Client: The target is RuvC, a crossover junction endodeoxyribonuclease from the Parcubacteria group, with this sequence: MRILGIDPGIAIVGWGLVEVSGRTLRCIDYGTIKTSKESLKDERLKTIAFSLNLLLEKMKPDVIAVEQLFFAKNRKTAITVAEARGVILATSSGWGELTEITPLQVKQFIAFSGRANKLKVGQMVQKILKLKEMPRPDDAADALAIASCVAFYRNKIRL
The starting antibody, heavy then light, with residues numbered sequentially along each chain: VH: EVQLVESGGGLVQPGGSLRLSCAASGFTISDYLMHWVRQAPGKGLEWVASILPEFSYTSYADSVKGRFTISADTSKNTAYLQMNSLRAEDTAVYYCARPNGPVSNPGFFRSGIGYWGQGTLVTVSS VL: DIQMTQSPSSLSASVGDRVTITCRASQSKYNFLAWYQQKPGKAPKLLIYSASTLQSGVPSRFSGSRSGTDFTLTISSLQPEDFATYYCQQLGLTSSSTFGQGTKVEIK

Predicted starting complex, target first:
């Protein structure tokens, strides 16, 4: 079972693909979709949609996991992320099972795997996926965490 | 009213060249994944090439890579297929085609090819 | 590389018959398949996309379904205007877009 995690944003969209085989979780690939800050918002959103379609066709996920938004006080950032998230959800429709996961669920997953240690998301993901190096940038690490979290809750994978 | 009008077909010798045009009306071609699809006499449909002008995206069937070039002139709302090093097996009716919805629609590539021209015949024969 | 195997290559049927045409994809995880009707000397006409979604203006006697890698076009009660050749197409953004080889439906 292939799970693609997506960390929404207008400038940078993080993505991470993991595979569940038996009780094993492994990283297949991860990266980002970047847009130019010199482009108009509608052009940036179209770039995200087009690039995501190419990615989905290449990665062929069974499940697409997108983190829900919980708004901080920064309204400008929240609005642009929500706009990008809307495009990501609509584009992902039909590429497998689309699921949402809350930041609280991700936080609880992180706490369950390392409660006594305050590991950064990248360090936690590196440990769980047995990666040689911490995944970069943070957006891709966050996307891998989203995908891993869904794998954990759905398939009861032990950490 | 969406219309697609192909032109430029004809008789050409093997190794020759021909340029097909697809004049579009009722929509803006830069917003759509435009296709060329061919059909040899008495045979099935074969996808040839696609272009999405907005993203400078092109793709080609293996049978035509390196010989055919798809392009668009958005100021004329026209797509083109430049066919070089033509072979007898390139003999076909060539259709210009457009999907149901623009690239801005989710799943624009999987909504099927809802609009077709009437085709232009290319005959490659000595 | 996706290969489409369409069957049968031809069939004979009478008005009112239920007709089933199958298209098998060598690899298909998704419902990205369309069905087309083509009459002699005419361009293809889209019938169904996304495996089961009926194109606007297409009669409800046409339906599409999927089971694994097998996609099926069904005509519940064949009409005189339905005698034609039918094609399936695997839909995609890349060069993997391919058509089946076609099924000719002839009057018995």
């Amino acid at each position: 079972m292939r799970i693609l995690g997506i960390d929404p944003g207008i400038a940078i969209v993080g993505w991470g693909l993991v595979e569940v085989s038996g009780r094993t979780l492994r990283c297949i690939d991860y990266g980002t979709i970047k847009t130019s800050k010199e482009s108009l918002k509608d052009e940036r959103l179209k770039t995200i949609a087009f690039s995501l379609n190419l990615l989905l066709e290449k990665m062929k996920p069974d499940v697409i996991a997108v983190e829900q938004l919980f708004f901080a006080k920064n309204r400008k950032t929240a609005i642009t992320v929500a706009e990008a998230r809307g495009v990501i959800l609509a584009t992902s429709s039909g590429w497998g099972e689309l699921t949402e996961i809350t930041p609280l669920q991700v936080k609880q997953f992180i706490a369950f795997s390392g409660r006594a240690n305050k590991l950064k998301v990248g360090q936690m993901v590196q440990k769980i996926l047995k990666l040689k190096e911490m995944p970069r940038p943070d957006d891709a690490a966050d996307a891998l965490a989203i995908a891993s979290c869904v794998a954990f809750y759905r398939n009861k994978i032990r950490l | 009213e969406v219309q697609l009008v192909e032109s430029g077909g004809g008789l050409v010798q093997p190794g020759g060249s021909l340029r097909l045009s697809c004049a579009a009306s009722g929509f803006t071609i830069s917003d759509y994944l435009m296709h060329w699809v061919r059909q040899a006499p008495g045979k099935g449909l074969e996808w040839v090439a696609s272009i999405l002008p907005e993203f400078s995206y092109t793709s080609y069937a293996d049978s035509v890579k390196g010989r055919f070039t798809i392009s668009a002139d958005t100021s004329k709302n026209t797509a083109y297929l430049q066919m070089n090093s033509l072979r007898a097996e390139d003999t076909a009716v060539y259709y210009c085609a457009r999907p149901n919805g623009p690239v801005s629609n989710p799943g624009f590539f999987r909504s099927g090819i809802g609009y077709w021209g009437q085709g232009t015949l290319v005959t490659v024969s000595s | 590389d996706i290969q489409m195997t369409q069957s049968p290559s031809s069939l004979s049927a009478s008005v009112g018959d239920r007709v089933t045409i199958t298209c098998r994809a060598s690899q298909s995880k998704y419902n990205f398949l369309a069905w087309y009707q083509q009459k002699p000397g005419k361009a293809p006409k889209l019938l169904i996309y996304s495996a089961s979604t009926l194109q606007s203006g297409v009669p409800s006697r046409f339906s599409g379904s999927r089971s694994g890698t097998d996609f099926t076009l069904t005509i519940s009660s064949l009409q005189p205007e339905d005698f034609a050749t039918y094609y399936c197409q695997q839909l995609g953004l890349t060069s993997s877009s391919t058509f089946g080889q076609g099924t000719k439906v002839e009057i018995k």
Consultant: Every structure here is a computed model, and every verdict on binding comes from a predicted interface score, not from a measurement.

Client: The first trial joins light Y30R + light L91M. In the parent sequence, light Y30 lies against target K60 and W95, and its side chain hydrogen-bonds to the backbone of P61. Light L91 makes no lasting contact. How does the pair fare?

Consultant: It ranks lower, so the parent sequence stays. R30 keeps W95 but loses K60 and the hydrogen bond to P61, while neighboring light K29 loses its hydrogen bond to the backbone of K60. M91 still touches nothing lasting. A likely reason is that a positive arginine is a poor neighbor for positive K60.

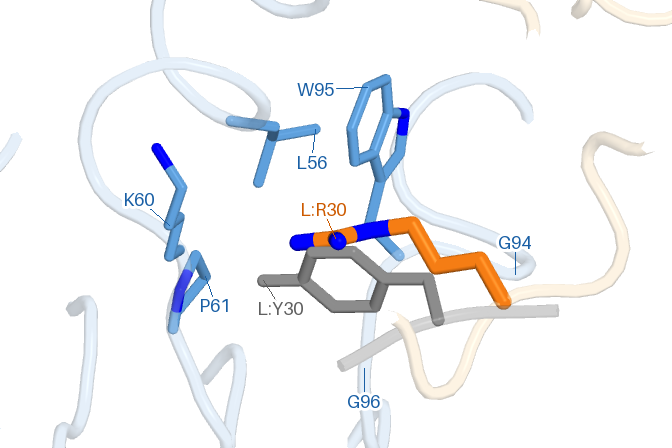
Light Y30R near target K60, P61 and W95, with the old side chain in gray, the new one in orange and the target's residues in blue. In every panel, a dashed line is a polar contact in that particular model; only those that persist from model to model count as bonds in the text.

Client: Next, heavy L52D + light G92V. Heavy L52 rests on target F50, and light G92 only grazes E57. What happens?

Consultant: The calculation disfavors this trial, and neither edit is kept. The contacts hardly change: D52 still reaches F50, and V92 still only grazes E57. One plausible reason is that a charged aspartate suits the greasy, aromatic F50 less well than leucine does.

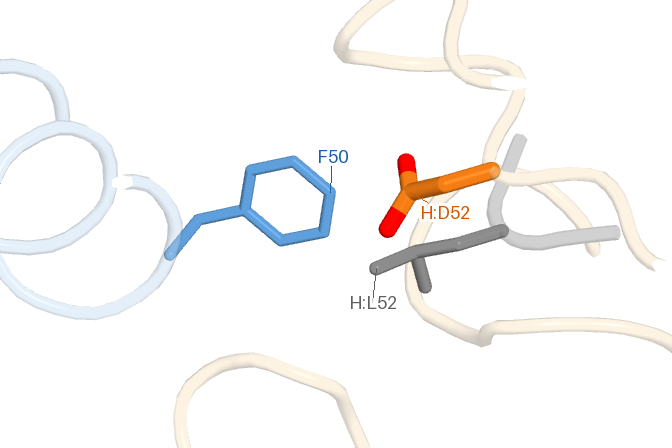
Heavy L52D beside target F50.

Client: Now heavy L52I + heavy Y57N. L52 again starts on F50, while heavy Y57 covers both F50 and L54 of the target. Does the pair help?

Consultant: No, it is predicted to impair binding severely, and the parent sequence is unchanged. I52 keeps F50, but N57 keeps only F50 and loses L54. Nearby, heavy F55 lets go of T47, and heavy P106 picks up T91. Asparagine is smaller and more polar than tyrosine, which probably costs hydrophobic cover, though the trial doesn't separate the two edits.

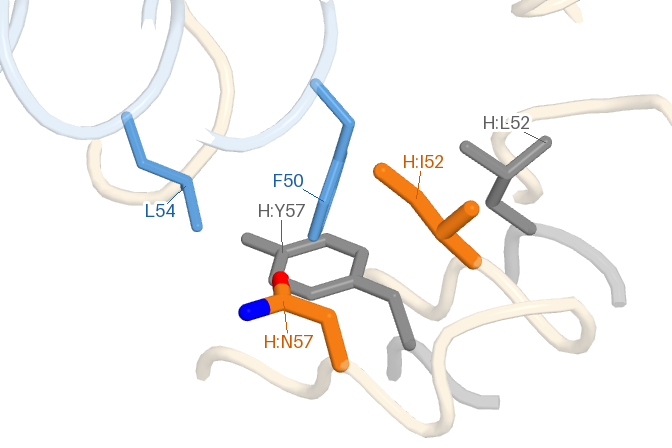
Heavy Y57N and heavy L52I near target F50 and L54.

Client: Light Y30F + light T94V trims polar groups. Y30 has the contacts already described, and light T94 touches target E57 and hydrogen-bonds to it. What is the verdict?

Consultant: The pair is predicted to be deleterious, so both residues stay as they were. F30 holds W95 but loses K60 and the hydrogen bond to P61. V94 stays against E57 with a hydrogen bond from its own backbone only. Both edits remove a hydroxyl, and the lost polar contacts may be the cost.

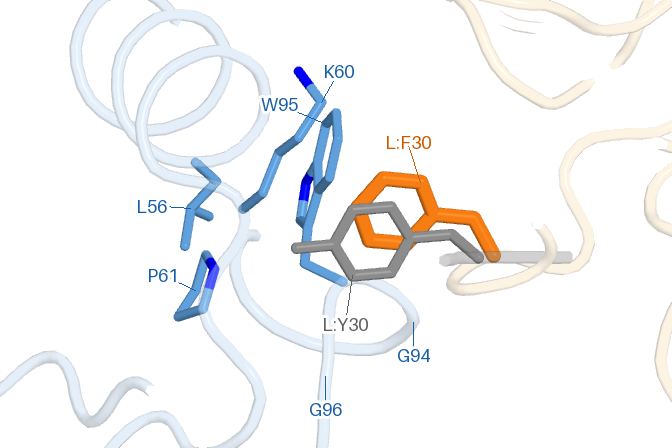
Light Y30F near target K60, P61 and W95.

Client: The next trial is light F32H + light G92R. Light F32 sits against target G94 and W95, and G92 has only its faint touch on E57. Where does that land?

Consultant: It ranks higher, and both edits enter the parent sequence. H32 stays on W95 and its side chain hydrogen-bonds to the backbone of G94. R92 now lies against E57 and forms a salt bridge with it, despite sitting near the like charge of K60. Opposite charges meeting at E57 probably help, but the shares of the two edits are unknown.

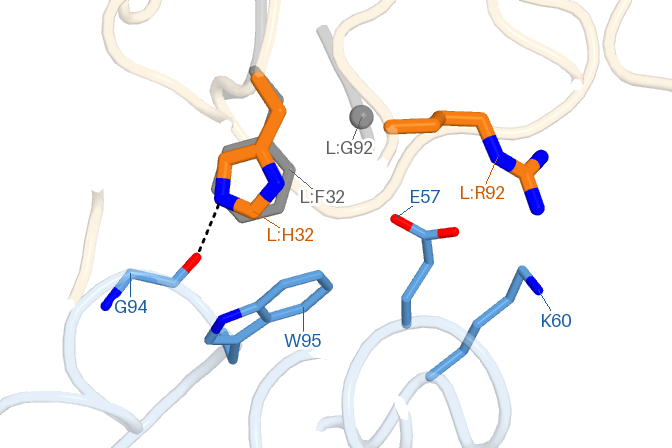
Light F32H and light G92R near target E57, K60, G94 and W95.

Client: Against that parent sequence, take heavy G107N + light T94L. Heavy G107 has no lasting contact. T94 touches E57 and hydrogen-bonds to it, with a further hydrogen bond from its backbone. Is this a gain or a loss?

Consultant: Neither: the trial is predicted to be neutral, and the edits are not adopted. L94 spreads over L54, E57 and K58 and keeps the backbone hydrogen bond, but loses the other one. N107 brushes A90 and S93. Extra greasy contact may offset the lost polar one, although the contacts can't settle that.

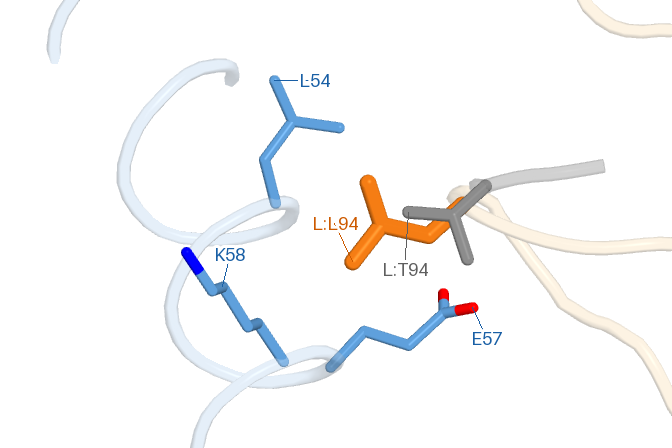
Light T94L near target L54, E57 and K58.

Client: Heavy F55V + light L93N comes next. Heavy F55 covers target K46, T47 and F50. Light L93 sits on N53 and L54, and its backbone hydrogen-bonds to E57. What does the model say?

Consultant: This trial ranks far lower, and the parent sequence stands. The model no longer places the complex with confidence, so no new contacts can be read. Valine is smaller than phenylalanine and lacks its ring, and asparagine is more polar than leucine. Either change could weaken the hydrophobic contact, and the trial can't say which matters more.

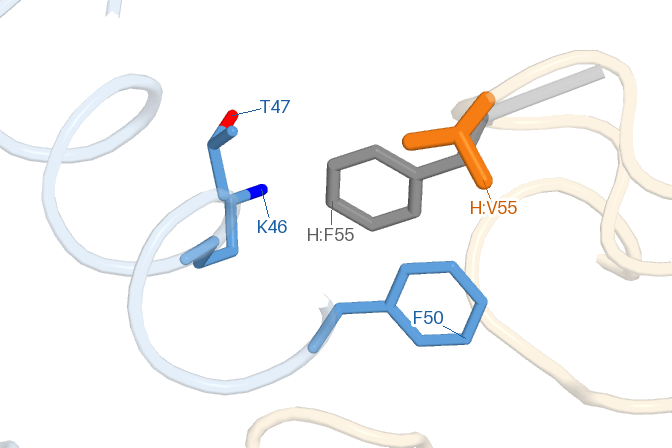
Heavy F55V near target K46, T47 and F50, with the variant laid onto the earlier design's pose.

Client: What about heavy E54R + heavy V103L? Heavy E54 forms a salt bridge with target K46, and heavy V103 rests on F50.

Consultant: The calculation favors it, and both edits are carried forward. R54 lies along K46 despite the like charge, while heavy D31 takes up a salt bridge with K46. L103 reaches K46, A49 and F50. Elsewhere, heavy F108 replaces heavy F109 on N53, and light R92 loses its salt bridge with E57 but stays against it. The larger leucine probably adds hydrophobic cover; whether R54 itself helps is unclear.

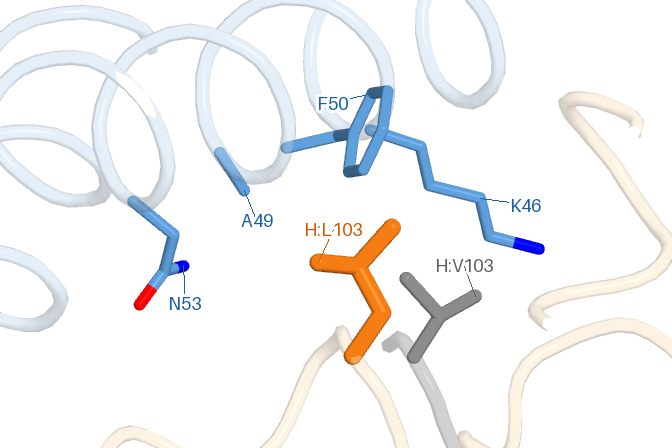
Heavy V103L near target K46, A49, F50 and N53.

Client: With those in the parent sequence, try light Q27F + light L93H. Light Q27 touches nothing lasting, and L93 has the N53, L54 and E57 contacts described earlier.

Consultant: Predicted binding is impaired, and neither edit stays. F27 gains K60. H93 keeps L54 and touches E57, but loses N53 and the backbone hydrogen bond. R92 regains its salt bridge with E57 and heavy R54 finds one with E43, while heavy F109 and heavy R110 both leave W95. Histidine is more polar than leucine, which may suit L54 less well.

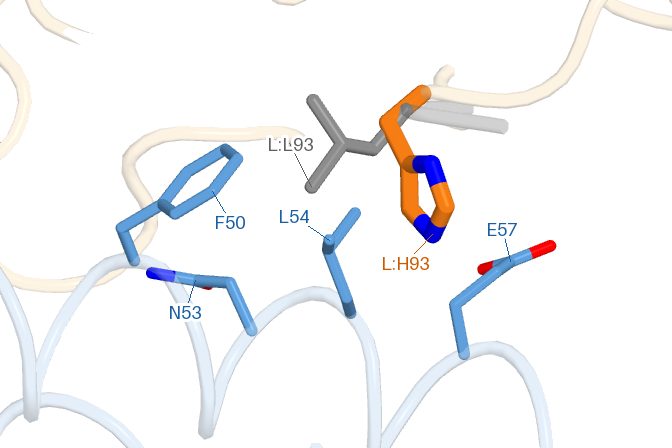
Light L93H near target N53, L54 and E57.

Client: Heavy R54Y + heavy L103G returns to the heavy chain. R54 lies along K46, and L103 covers K46, A49 and F50. How does it rank?

Consultant: Lower, so R54 and L103 remain. Y54 still covers K46, now without the like charge. G103 has no side chain to cover the target, and only its backbone hydrogen-bonds to N53. Heavy S104 reaches K46, but D31 loses some of its contact there. The missing leucine side chain is the likelier cost, though the edits were made together.

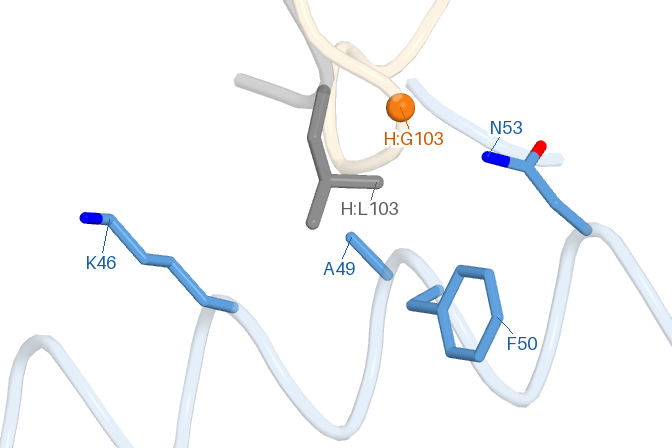
Heavy L103G near target K46, A49, F50 and N53.

Client: Now light Y30R + light T94L. Y30 touches K60 and W95 and hydrogen-bonds to the backbones of K60 and P61. T94 keeps its contact and hydrogen bonds with E57.

Consultant: The trial is predicted to be strongly deleterious, and the parent sequence holds. R30 keeps W95 and hydrogen-bonds to the backbones of P61 and W95, but leaves K60. L94 again covers L54, E57 and K58. R92 regains its salt bridge with E57, yet L103 loses A49 and R110 loses W95. Repulsion between arginine and K60 may contribute, but the contacts don't fully explain so large a drop.

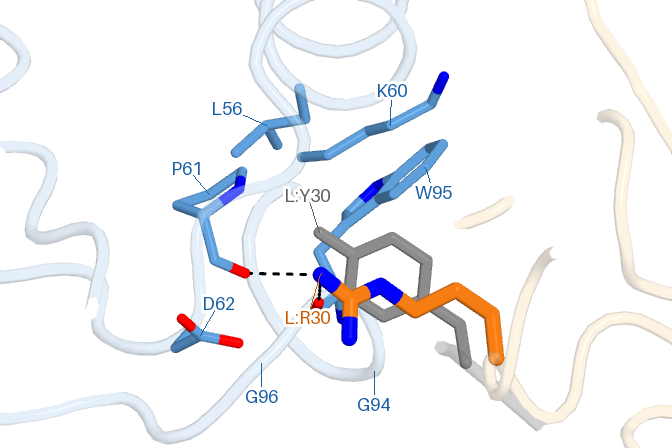
Light Y30R near target K60, P61, G94 and W95.

Client: Light H32F + light R92G puts back two starting residues. H32 touches W95 and hydrogen-bonds to the backbone of G94; R92 lies against E57, near K60.

Consultant: That reversal ranks lower, so H32 and R92 stay. F32 keeps W95 without the hydrogen bond, and G92 only skims E57. New hydrogen bonds from light Y30 to the backbone of W95 and from light S95 to E57 don't rescue the prediction. The probable cost is lost polar and charged contact, shared in unknown parts.

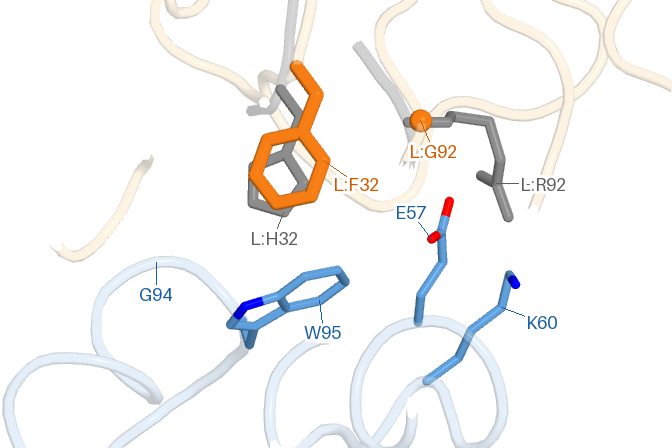
Light H32F and light R92G near target E57, K60, G94 and W95.

Client: Heavy Y57R + heavy F109N swaps two aromatics. Y57 covers F50 and L54, and F109 sits on W95.

Consultant: The calculation strongly disfavors the pair, which is dropped. R57 loses F50 and only grazes L54; N109 leaves W95 and makes faint contact with N53. D31, R54 and F55 also lose contact with K46. Replacing aromatic side chains with charged or polar ones probably costs hydrophobic contact at both places.

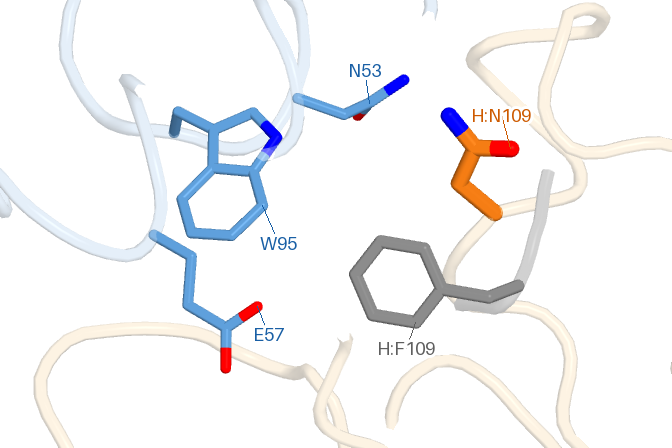
Heavy F109N near target N53 and W95.

Client: Heavy L103V + light R92G also steps back toward the start. L103 covers K46, A49 and F50, and R92 lies against E57.

Consultant: Predicted binding gets worse, and the parent sequence keeps both residues. V103 retains only F50, and G92 has just a faint touch on E57. D31 and R54 lose contact with K46, while F109 gains N53. Valine's smaller side chain probably covers less, but losing R92 may matter too.

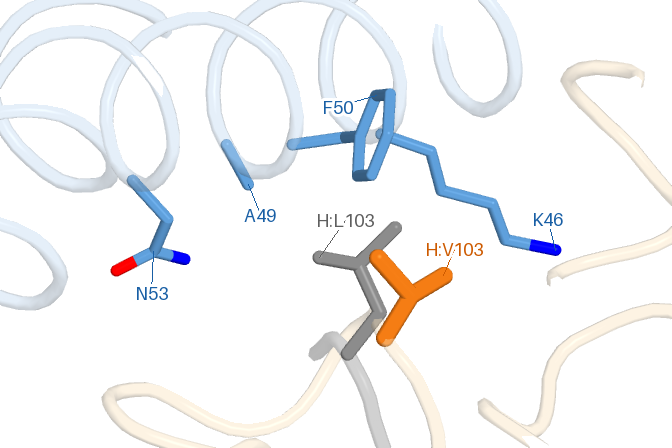
Heavy L103V near target K46, A49, F50 and N53.

Client: Light K29W + light L93Q is next. Light K29 forms a salt bridge with target D62, touches K60 and hydrogen-bonds to its backbone, all close to the like charge of R2. L93 is as before.

Consultant: This trial ranks far lower and is not adopted. The complex loses its confident placement, so the new contacts can't be judged. Tryptophan has no positive charge to offer D62, and glutamine is more polar than leucine; either could be to blame.

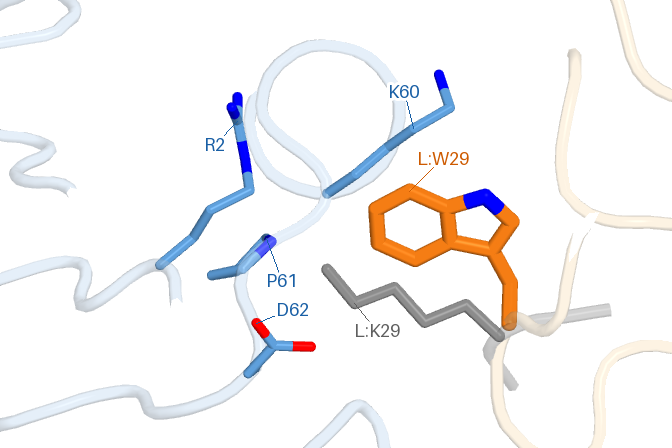
Light K29W near target R2, K60 and D62.

Client: Light R92G + light T94Y brings a large aromatic to E57. R92 and T94 both touch that residue, T94 with its hydrogen bonds.

Consultant: It is predicted to be heavily deleterious, and the parent sequence is kept. G92 hardly meets E57. Y94 reaches L54, E57 and K58, with a hydrogen bond from its backbone, much as L94 does. R54 loses K46, L103 loses A49 and R110 loses W95. Losing R92's charge beside E57 probably hurts, but the contacts don't account for the size of the drop.

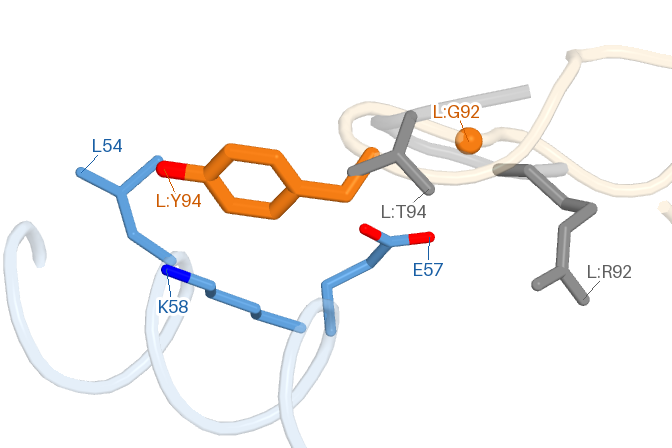
Light T94Y and light R92G near target L54, E57 and K58, with the old binder laid onto the new pose.

Client: And heavy D31Q + light L93Y? D31 touches K46 and forms a salt bridge with it, while L93 holds N53, L54 and E57.

Consultant: The pair ranks lower, and neither edit enters the parent sequence. Q31 has no lasting contact, and Y93 keeps only L54. R54 and F55 leave K46, although L103 gains L54 and a backbone hydrogen bond to N53, and S104 gains K46. Neutral glutamine can't form D31's salt bridge, a likely part of the loss.

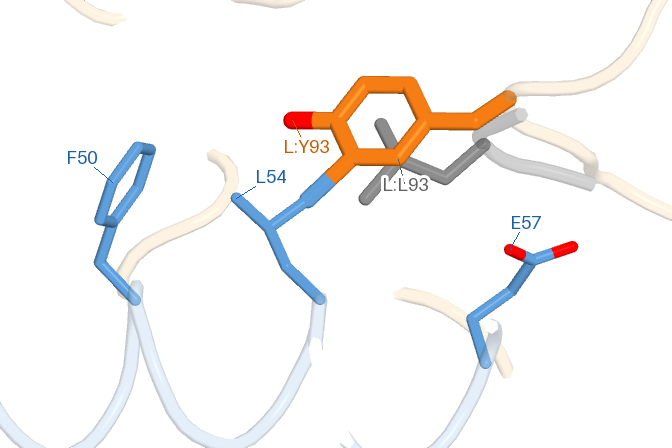
Light L93Y near target F50, L54 and E57, with the old binder laid onto the new pose.

Client: Which design stands at the end?

Consultant: The parent sequence carrying light F32H + light G92R + heavy E54R + heavy V103L. It ranks far higher than the start, and its interface is modelled with confidence: VH: EVQLVESGGGLVQPGGSLRLSCAASGFTISDYLMHWVRQAPGKGLEWVASILPRFSYTSYADSVKGRFTISADTSKNTAYLQMNSLRAEDTAVYYCARPNGPLSNPGFFRSGIGYWGQGTLVTVSS VL: DIQMTQSPSSLSASVGDRVTITCRASQSKYNHLAWYQQKPGKAPKLLIYSASTLQSGVPSRFSGSRSGTDFTLTISSLQPEDFATYYCQQLRLTSSSTFGQGTKVEIK

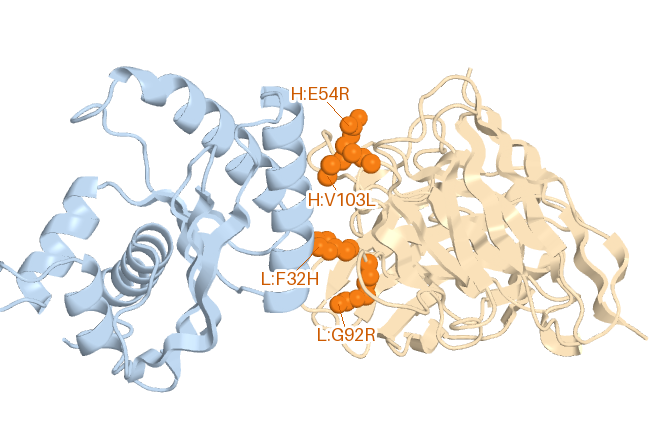
The whole final complex, with the target in pale blue, the binder in pale orange and the side chains that differ from the start as orange spheres.

Client: What, then, does this target want from a binder?

Consultant: The predictions favor a greasy heavy-chain surface over target F50 and its neighbors. Heavy Y57 and F55 look best left aromatic, L52 left as leucine, and position 103 filled by leucine rather than valine or glycine. Heavy D31 suits K46 because it brings a negative charge. Arginine at heavy 54 came in with a gain, but its own share is unproven.

On the light chain, K29 offers a positive charge to D62, and Y30 combines an aromatic ring with hydrogen bonding near K60, P61 and W95; neither phenylalanine nor arginine ranks well there. H32 serves W95 and G94, and R92 brings a positive charge to E57. L93 looks best as leucine, since asparagine, histidine, glutamine and tyrosine all appear in lower-ranked trials. T94 is less clear: leucine there is neutral in one pair and part of a large loss in another.

What to avoid, on these predictions, is polar or shrunken side chains over F50 and L54, extra positive charge at light 30 beside K60, and giving up the charges that face K46, E57 and D62. Because every trial joins two edits, these are leanings for single positions, not proofs.